Q: The target is a bacterial RNA helicase from Pseudomonadota, possibly just one domain of it. Its sequence is: MNELDTVVDWMLIRLNQDTCLYQDDVIDYLIKANLEHLTAENAEGNQVLRDKVLAVFKQKTLDDVVWVQRGLYWRFRVLEDEPSRMARW

The binder is a nanobody, numbered sequentially rather than by an antibody scheme, and starts as: QLQLVESGGGLVQAGGSLRLSCTASGSASRMGWFRQGPGKEREFVAVISVSSGTTYYVDSVKGRFTISRDNAKNTLYLQMNSLKSEDTAVYYCAAIGLGPNPGWDYWGKGTRVTVSS

This is the structural model for those sequences.
Amino acid sequence: MNELDTVVDWMLIRLNQDTCLYQDDVIDYLIKANLEHLTAENAEGNQVLRDKVLAVFKQKTLDDVVWVQRGLYWRFRVLEDEPSRMARW
Amino acid sequence: QLQLVESGGGLVQAGGSLRLSCTASGSASRMGWFRQGPGKEREFVAVISVSSGTTYYVDSVKGRFTISRDNAKNTLYLQMNSLKSEDTAVYYCAAIGLGPNPGWDYWGKGTRVTVSS
């Protein structure tokens, strides 16, 4: 099992346990697991997950999960959500 | 408001099988199984989306456990095959309601599974 699958499995377990998953918690896990090369710096200079991690996560969560931009976390979709993986709050 | 009642737990030898059931009194968006082993925190095992039928499993049970649901009976199942001693736990049925804040707010009382060698 490659390191991408390991990281995304950890993310999915946490998401299913807590019903939400903060990007900062994933980054903290990566740093502690010696996997910081799976993070990157965005245009504003903030540490974020690399696109290849996000792509696998998107593939495994499909339409069931949304990114909440104001809180920097993922949660399960609700009926009130727009047909997008993105929610403002 | 939403009540969940588990059944099907018991004592089984390693390598054996059990099928857990959970009857729900109402509607949920997701239903799942959690388990708590002796001296451990409760951990996620498997989930099914009620509307789509999509499932996800913790890696330690993939290929051995199957979550399913009978819509007509409003009953959730967990088929557990190739049981191991580390599967010994109290198994809890849980549900996420239909409200705007998705959370595991509804829990059964649990059913005990003991896997002996």

Where does it sit?

A: Across a patch of helices, strand and loops, including the target's Asn16, Thr19, Asp64, Phe76 and Val78. All structures and binding changes here are computed, not measured, and reflect how a model rates each variant's interface.

Q: Call the best design so far the baseline. The binder's Gly103 grazes target Thr19, while its Trp104 rests on Thr19 and hydrogen-bonds to the target's Asn16 backbone. Is predicted binding enhanced by G103A+W104N?

A: No, diminished. The model finds no reliable placement for the binder. Losing the large ring may be responsible, but this variant cannot separate the swaps.

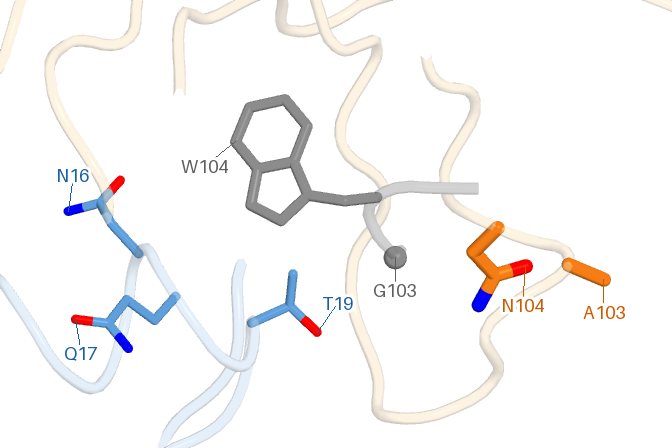
G103A+W104N is laid onto the baseline pose, with old side chains gray, new ones orange, and target Asn16, Gln17 and Thr19 blue. In every panel, a dashed line is a polar contact in that particular model; the text follows the consensus of the predictions, so the two can differ.

Q: The binder's Pro102 touches target Val78, and its backbone hydrogen-bonds to target Thr19. Is P102G expected to increase affinity?

A: No, little change is expected, so the baseline stays. Glycine only skims the surface, but the binder's Arg42 and Phe44 gain backbone hydrogen bonds to target Gln17, which may compensate.

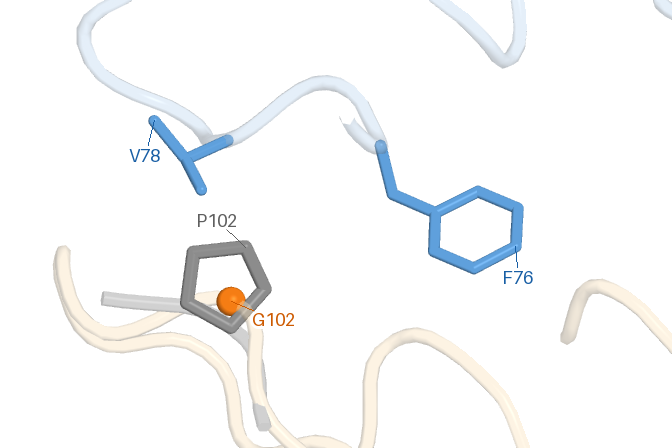
P102G is shown with target Phe76 and Val78.

Q: W104T alone replaces the tryptophan that meets target Asn16 and Thr19. Does it retain, exceed or fall short of the baseline's predicted binding?

A: It falls short, with no dependable pose. Threonine is probably too small to supply the indole ring's broad surface or reach its hydrogen-bond partner.

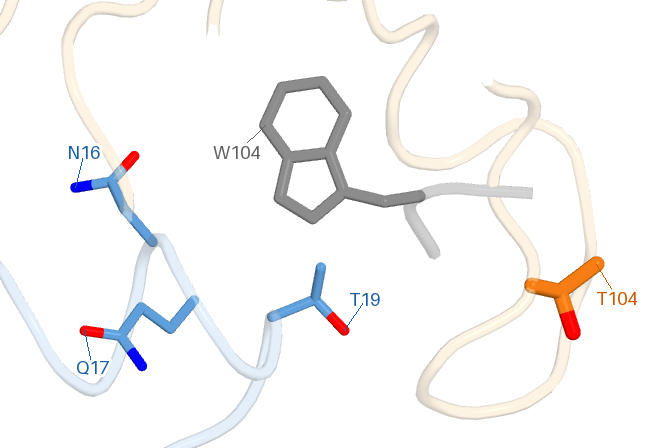
W104T is laid onto the baseline pose beside target Asn16, Gln17 and Thr19.

Q: Weaker or stronger: the binder with W104E, which puts an acid in place of that same ring?

A: Weaker, in the prediction, and again the placement is uncertain. Glutamate cannot donate a hydrogen bond to a backbone carbonyl as tryptophan can, and its charge may be costly to bury.

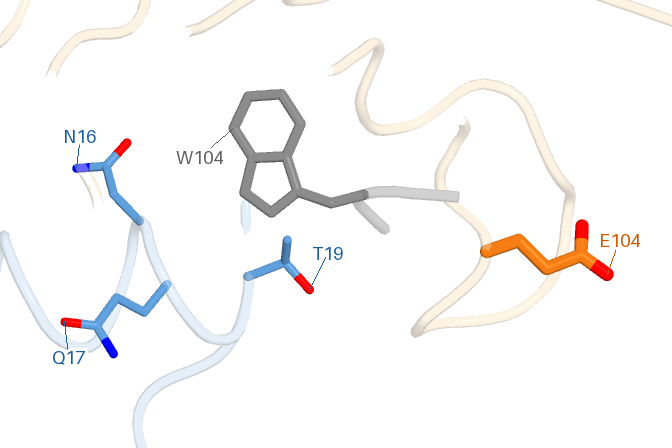
W104E is laid onto the baseline pose beside target Asn16, Gln17 and Thr19.

Q: The binder's Ser49 makes no consistent contact with the target. Does S49N enhance modelled binding?

A: Yes, and it becomes the baseline. Asn49 hydrogen-bonds to target Asp64, although the binder's Tyr56 loses its bond to target Asp9. The longer amide probably spans a gap that serine cannot.

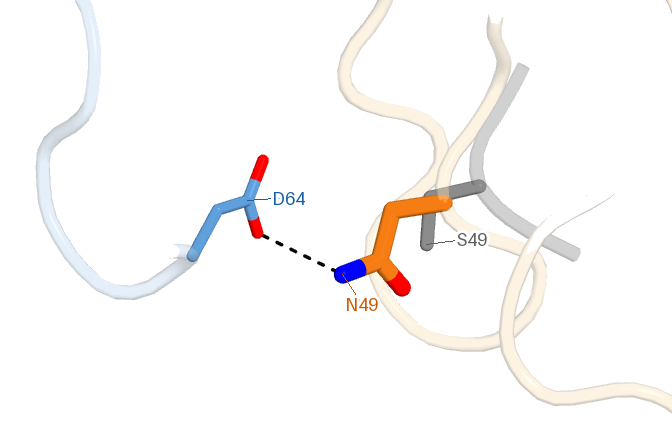
S49N is shown with target Asp64.

Q: The binder's Arg30 forms a salt bridge with target Asp64, lies against target Phe76 and hydrogen-bonds to the target's Arg77 backbone. Is R30W expected to increase affinity?

A: Yes, a large increase is expected, and the swap is carried forward. Trp30 keeps the backbone bond and presses against Asp64 and Phe76. The binder's Ser29 now meets target Val78 and bonds to the Leu79 backbone, and binder Arg42 bonds to target Gln17. Contacts with target Leu12 and Ile13 lapse, as does the bond from binder Pro102 to Thr19. A broad nonpolar surface seems worth more here than the salt bridge.

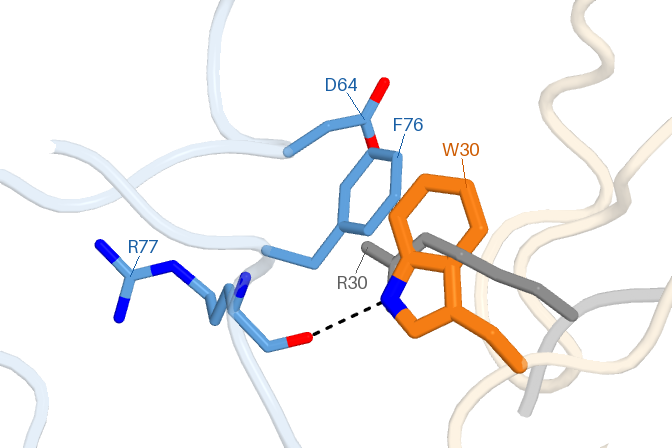
R30W is shown with target Asp64, Phe76 and Arg77.

Q: The binder's Gly99 brushes target Val78 and Glu80, and its Trp104 still holds target Asn16 and Thr19. Does G99R+W104L retain, exceed or fall short of the baseline's predicted binding?

A: It falls far short. Arg99 forms a salt bridge with Glu80 and Leu104 stays against Thr19, but the bond to Asn16 disappears, as does binder Asn49's bond to target Asp64. Given the other variants at 104, losing tryptophan is the likelier cause, though it is not isolated here.

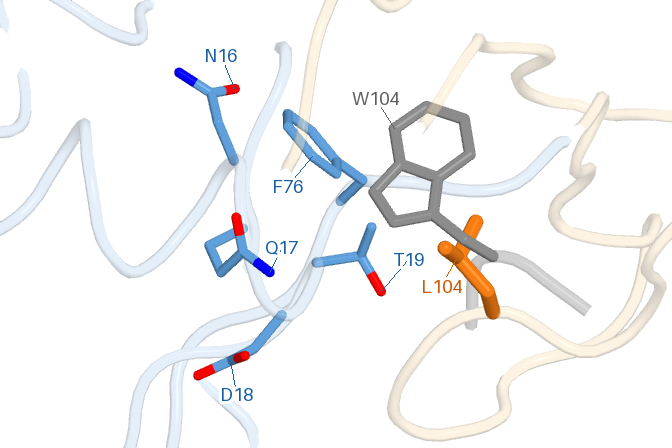
W104L is shown with target Asn16, Gln17, Asp18, Thr19 and Phe76.

Q: The binder's Leu98 nestles against target Leu79 and Glu80, with a hydrogen bond from its backbone to that of Glu80. Weaker or stronger with L98Y?

A: Much weaker, as modelled. Tyrosine still touches Leu79 but loses both contacts with Glu80. Its bulky, rigid ring may push the backbones apart.

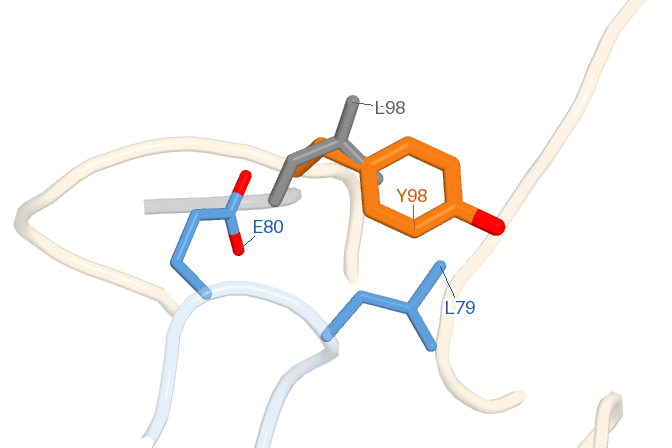
L98Y is shown with target Leu79 and Glu80.

Q: L98N puts a small polar residue in that leucine's place beside target Leu79 and Glu80. Is predicted binding enhanced?

A: No, greatly diminished. The backbone bond and Leu79 contact survive, and binder Pro102 regains its hold on target Thr19 and Val78, but packing against Glu80 is lost. The backbone bond apparently needs support from a hydrocarbon side chain.

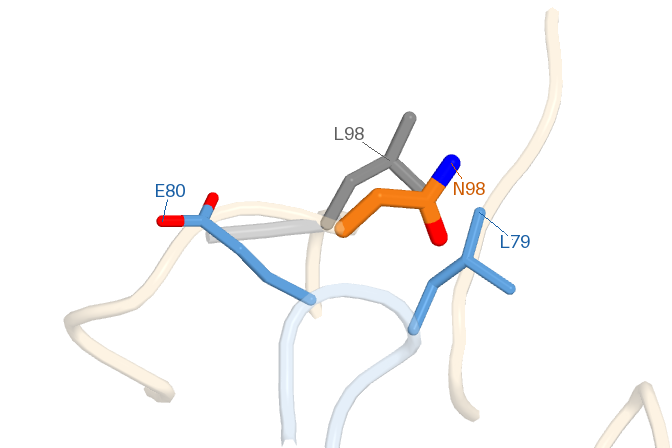
L98N is shown with target Leu79 and Glu80.

Q: The binder's Trp30 covers target Asp64 and Phe76 and bonds to the Arg77 backbone. Is W30Y expected to increase affinity?

A: No, a large decrease is expected. Tyrosine keeps the packing and hydrogen-bonds to Asp64 instead of Arg77, while binder Ser29 lets go of target Val78 and Leu79. Contacts with target Leu12 and Ile13 return, so the hydroxyl may draw the binder into a less favorable seating.

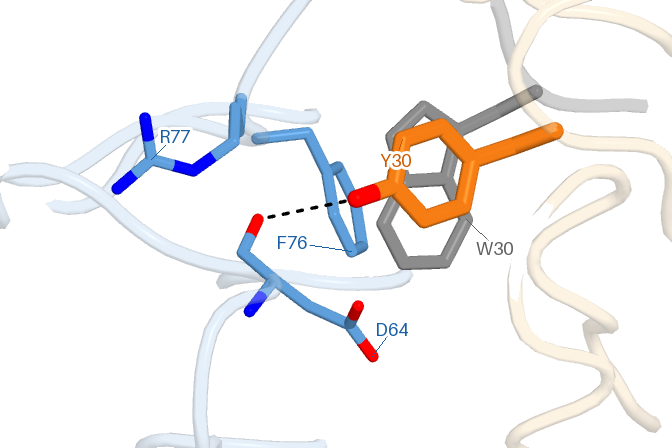
W30Y is shown with target Asp64, Phe76 and Arg77.

Q: The binder's Ile96 sits against target Thr19 and Phe76, and its Gly99 hardly reaches target Val78 and Glu80. Does I96K+G99S retain, exceed or fall short of the baseline's predicted binding?

A: It exceeds it, and both swaps join the baseline. Lys96 lies along Thr19 and Val78, while Ser99 remains marginal. Binder Pro100 gains contact with target Arg75 and Val78, and binder Val47 with target Asn16. The binder's loop may settle more snugly, but neither swap can take the credit alone.

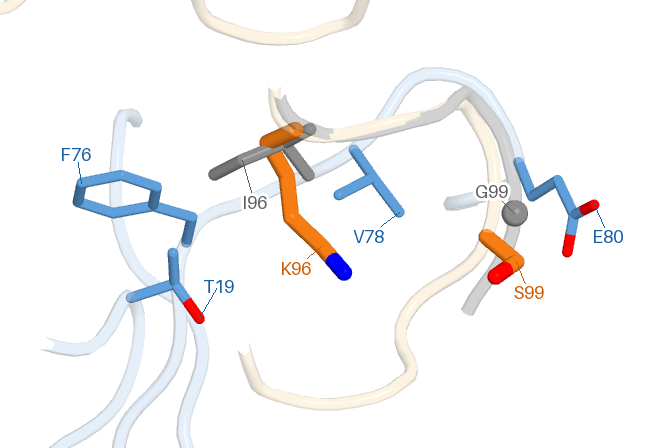
I96K+G99S is shown with target Thr19, Phe76, Val78 and Glu80.

Q: The binder's Trp30 still meets target Asp64, Phe76 and Arg77, and its Gly103 backbone bonds to target Asp18 and Thr19. Weaker or stronger with W30L+G103N?

A: Neither, in the prediction, so the baseline stands. Leu30 touches Thr19 and Phe76, Asn103 keeps only the Thr19 bond, and binder Ser29 loses its contacts. New packing, including binder Tyr56 on Phe76, may offset this. Leucine could be an adequate nonpolar substitute, but the paired swap leaves that uncertain.

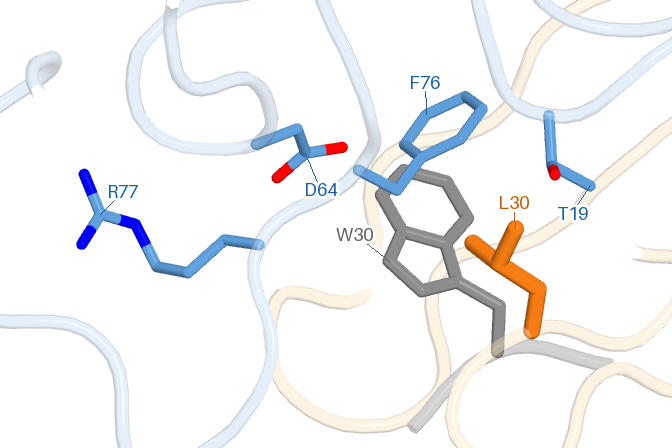
W30L is shown with target Thr19, Asp64, Phe76 and Arg77.

Q: The binder's Tyr56 now leans on target Asn16 and hydrogen-bonds to the target's Asp64 and Lys60 backbone. Does Y56L enhance modelled binding?

A: No, it drops sharply. Leucine only grazes target Leu12 and Asn16, and the binder's Asn49 loses its bond to Asp64 too. Tyrosine's reach and hydroxyl probably support that whole polar network.

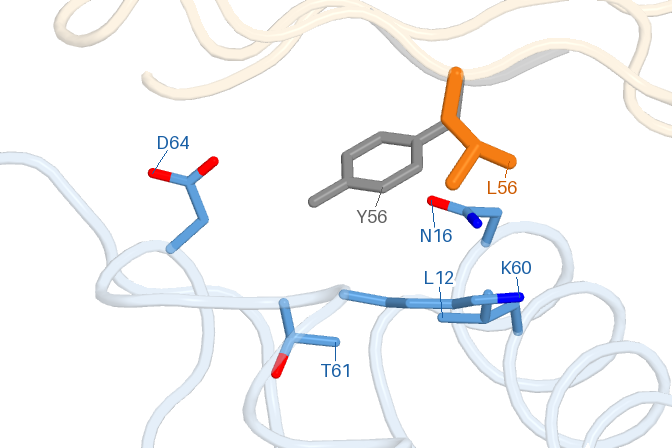
Y56L is shown with target Leu12, Asn16, Lys60, Thr61 and Asp64.

Q: The binder's Ser29 touches target Val78 and bonds to the Leu79 backbone. Is S29Y expected to increase affinity?

A: No, a decrease is expected. Tyrosine spreads over target Arg77, Val78 and Leu79 but gives up the hydrogen bond. Binder Lys96 loses its packing, and binder Tyr56 its bond to target Lys60. A small polar residue seems to permit a closer fit.

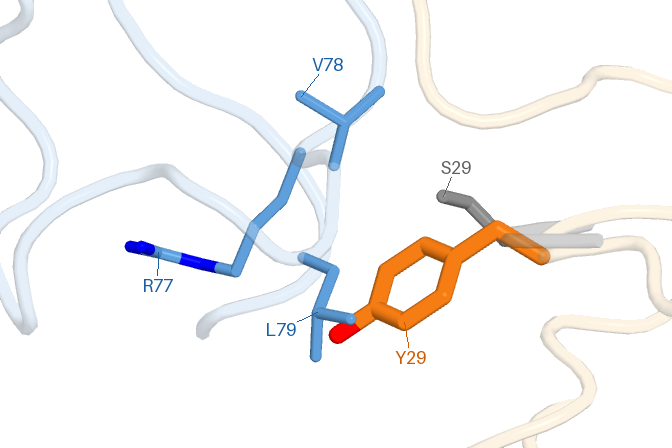
S29Y is shown with target Arg77, Val78 and Leu79.

Q: In this baseline, binder Leu98 contacts target Leu79 and pairs its backbone with that of Glu80. Does L98R retain, exceed or fall short of the predicted binding?

A: It retains it, and is not adopted. Both contacts persist. Arginine's flexible hydrocarbon stem may stand in for leucine as tyrosine and asparagine do not.

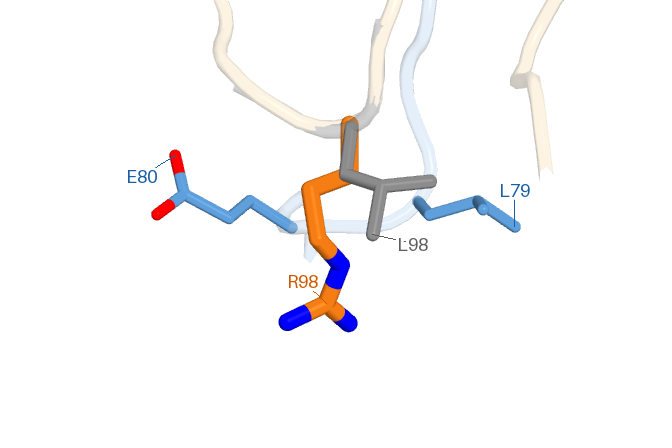
L98R is shown with target Leu79 and Glu80.

Q: The binder's Ser51 just brushes target Leu79. Weaker or stronger with S51V?

A: Neither, as computed, so serine stays. Valine makes the same glancing contact, probably too distant for its hydrophobicity to matter.

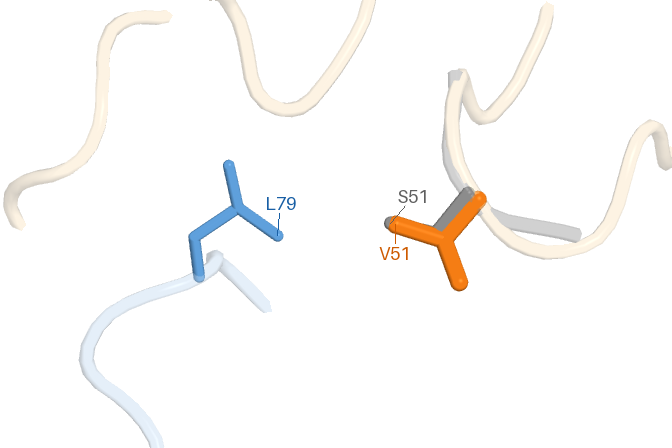
S51V is shown with target Leu79.

Q: Y56P replaces the tyrosine linking target Asn16, Lys60 and Asp64. Is predicted binding enhanced?

A: No, greatly diminished. Proline touches target Leu12 and the binder shifts: its Trp30 moves from Asp64 to target Asn16 and Thr61, and its Ser29 leaves target Val78 and Leu79 for Asp64. Proline lacks the hydroxyl and may also distort the binder's strand.

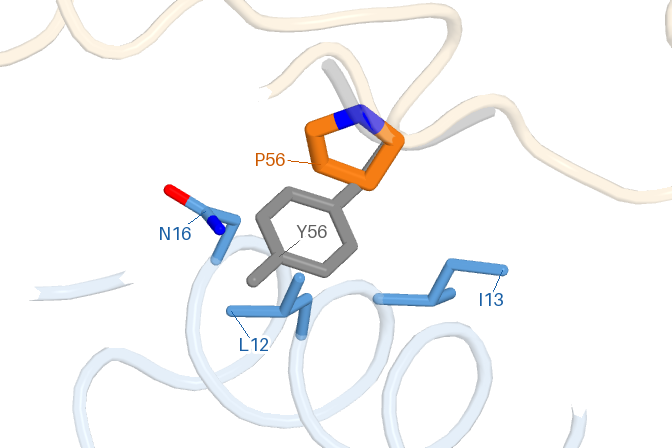
Y56P is shown with target Leu12, Ile13 and Asn16, with the old binder laid onto the new pose.

Q: The binder's Ser99 scarcely meets target Val78 and Glu80. Is S99H expected to increase affinity?

A: No, essentially no change is expected, and the baseline stays. Histidine rests against Glu80 and hydrogen-bonds to it, but may merely replace bonds that the acid makes with water.

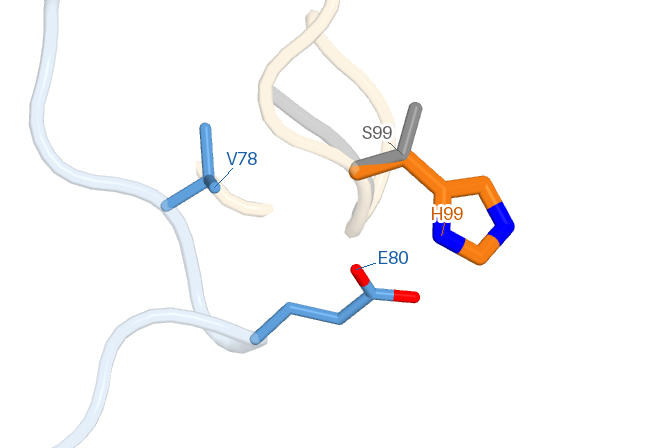
S99H is shown with target Val78 and Glu80.

Q: Which design is best overall?

A: The one with R30W+S49N+I96K+G99S. It has a confidently modelled interface and is predicted to bind far better than the start. Its sequence is: QLQLVESGGGLVQAGGSLRLSCTASGSASWMGWFRQGPGKEREFVAVINVSSGTTYYVDSVKGRFTISRDNAKNTLYLQMNSLKSEDTAVYYCAAKGLSPNPGWDYWGKGTRVTVSS

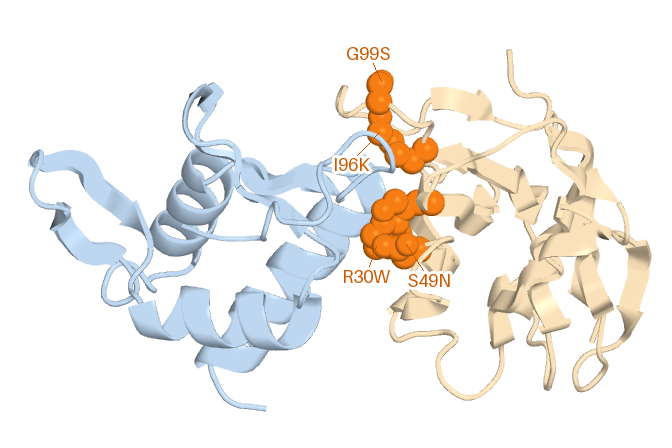
The whole final complex shows the target in pale blue and the binder in pale orange, with side chains that differ from the start as orange spheres.

Q: What does this target want from a binder?

A: The predictions favor tryptophan at binder position 104, over target Thr19 and Phe76, and a largely nonpolar residue at 30 beside Phe76, with tryptophan best supported. Both indoles also hydrogen-bond to the target's backbone. Around target Asp64, they favor neutral hydrogen-bond donors: the binder's Asn49 and Tyr56, joined by the untested Ser52 and Thr54.

Along the target's loop from Val78 to Glu80, they favor a small polar serine at binder position 29 and an aliphatic stretch at 98, from leucine or arginine. The binder's Lys96 and Ser99 help as a pair, while positions 51, 99 and 102 each tolerate a single swap without gain.

They argue against shrinking the binder's Trp104 or Tyr56, placing tyrosine at 29, 30 or 98, or putting asparagine at 98. An added hydrogen bond or salt bridge does not by itself promise better predicted binding, especially when neighboring contacts are lost.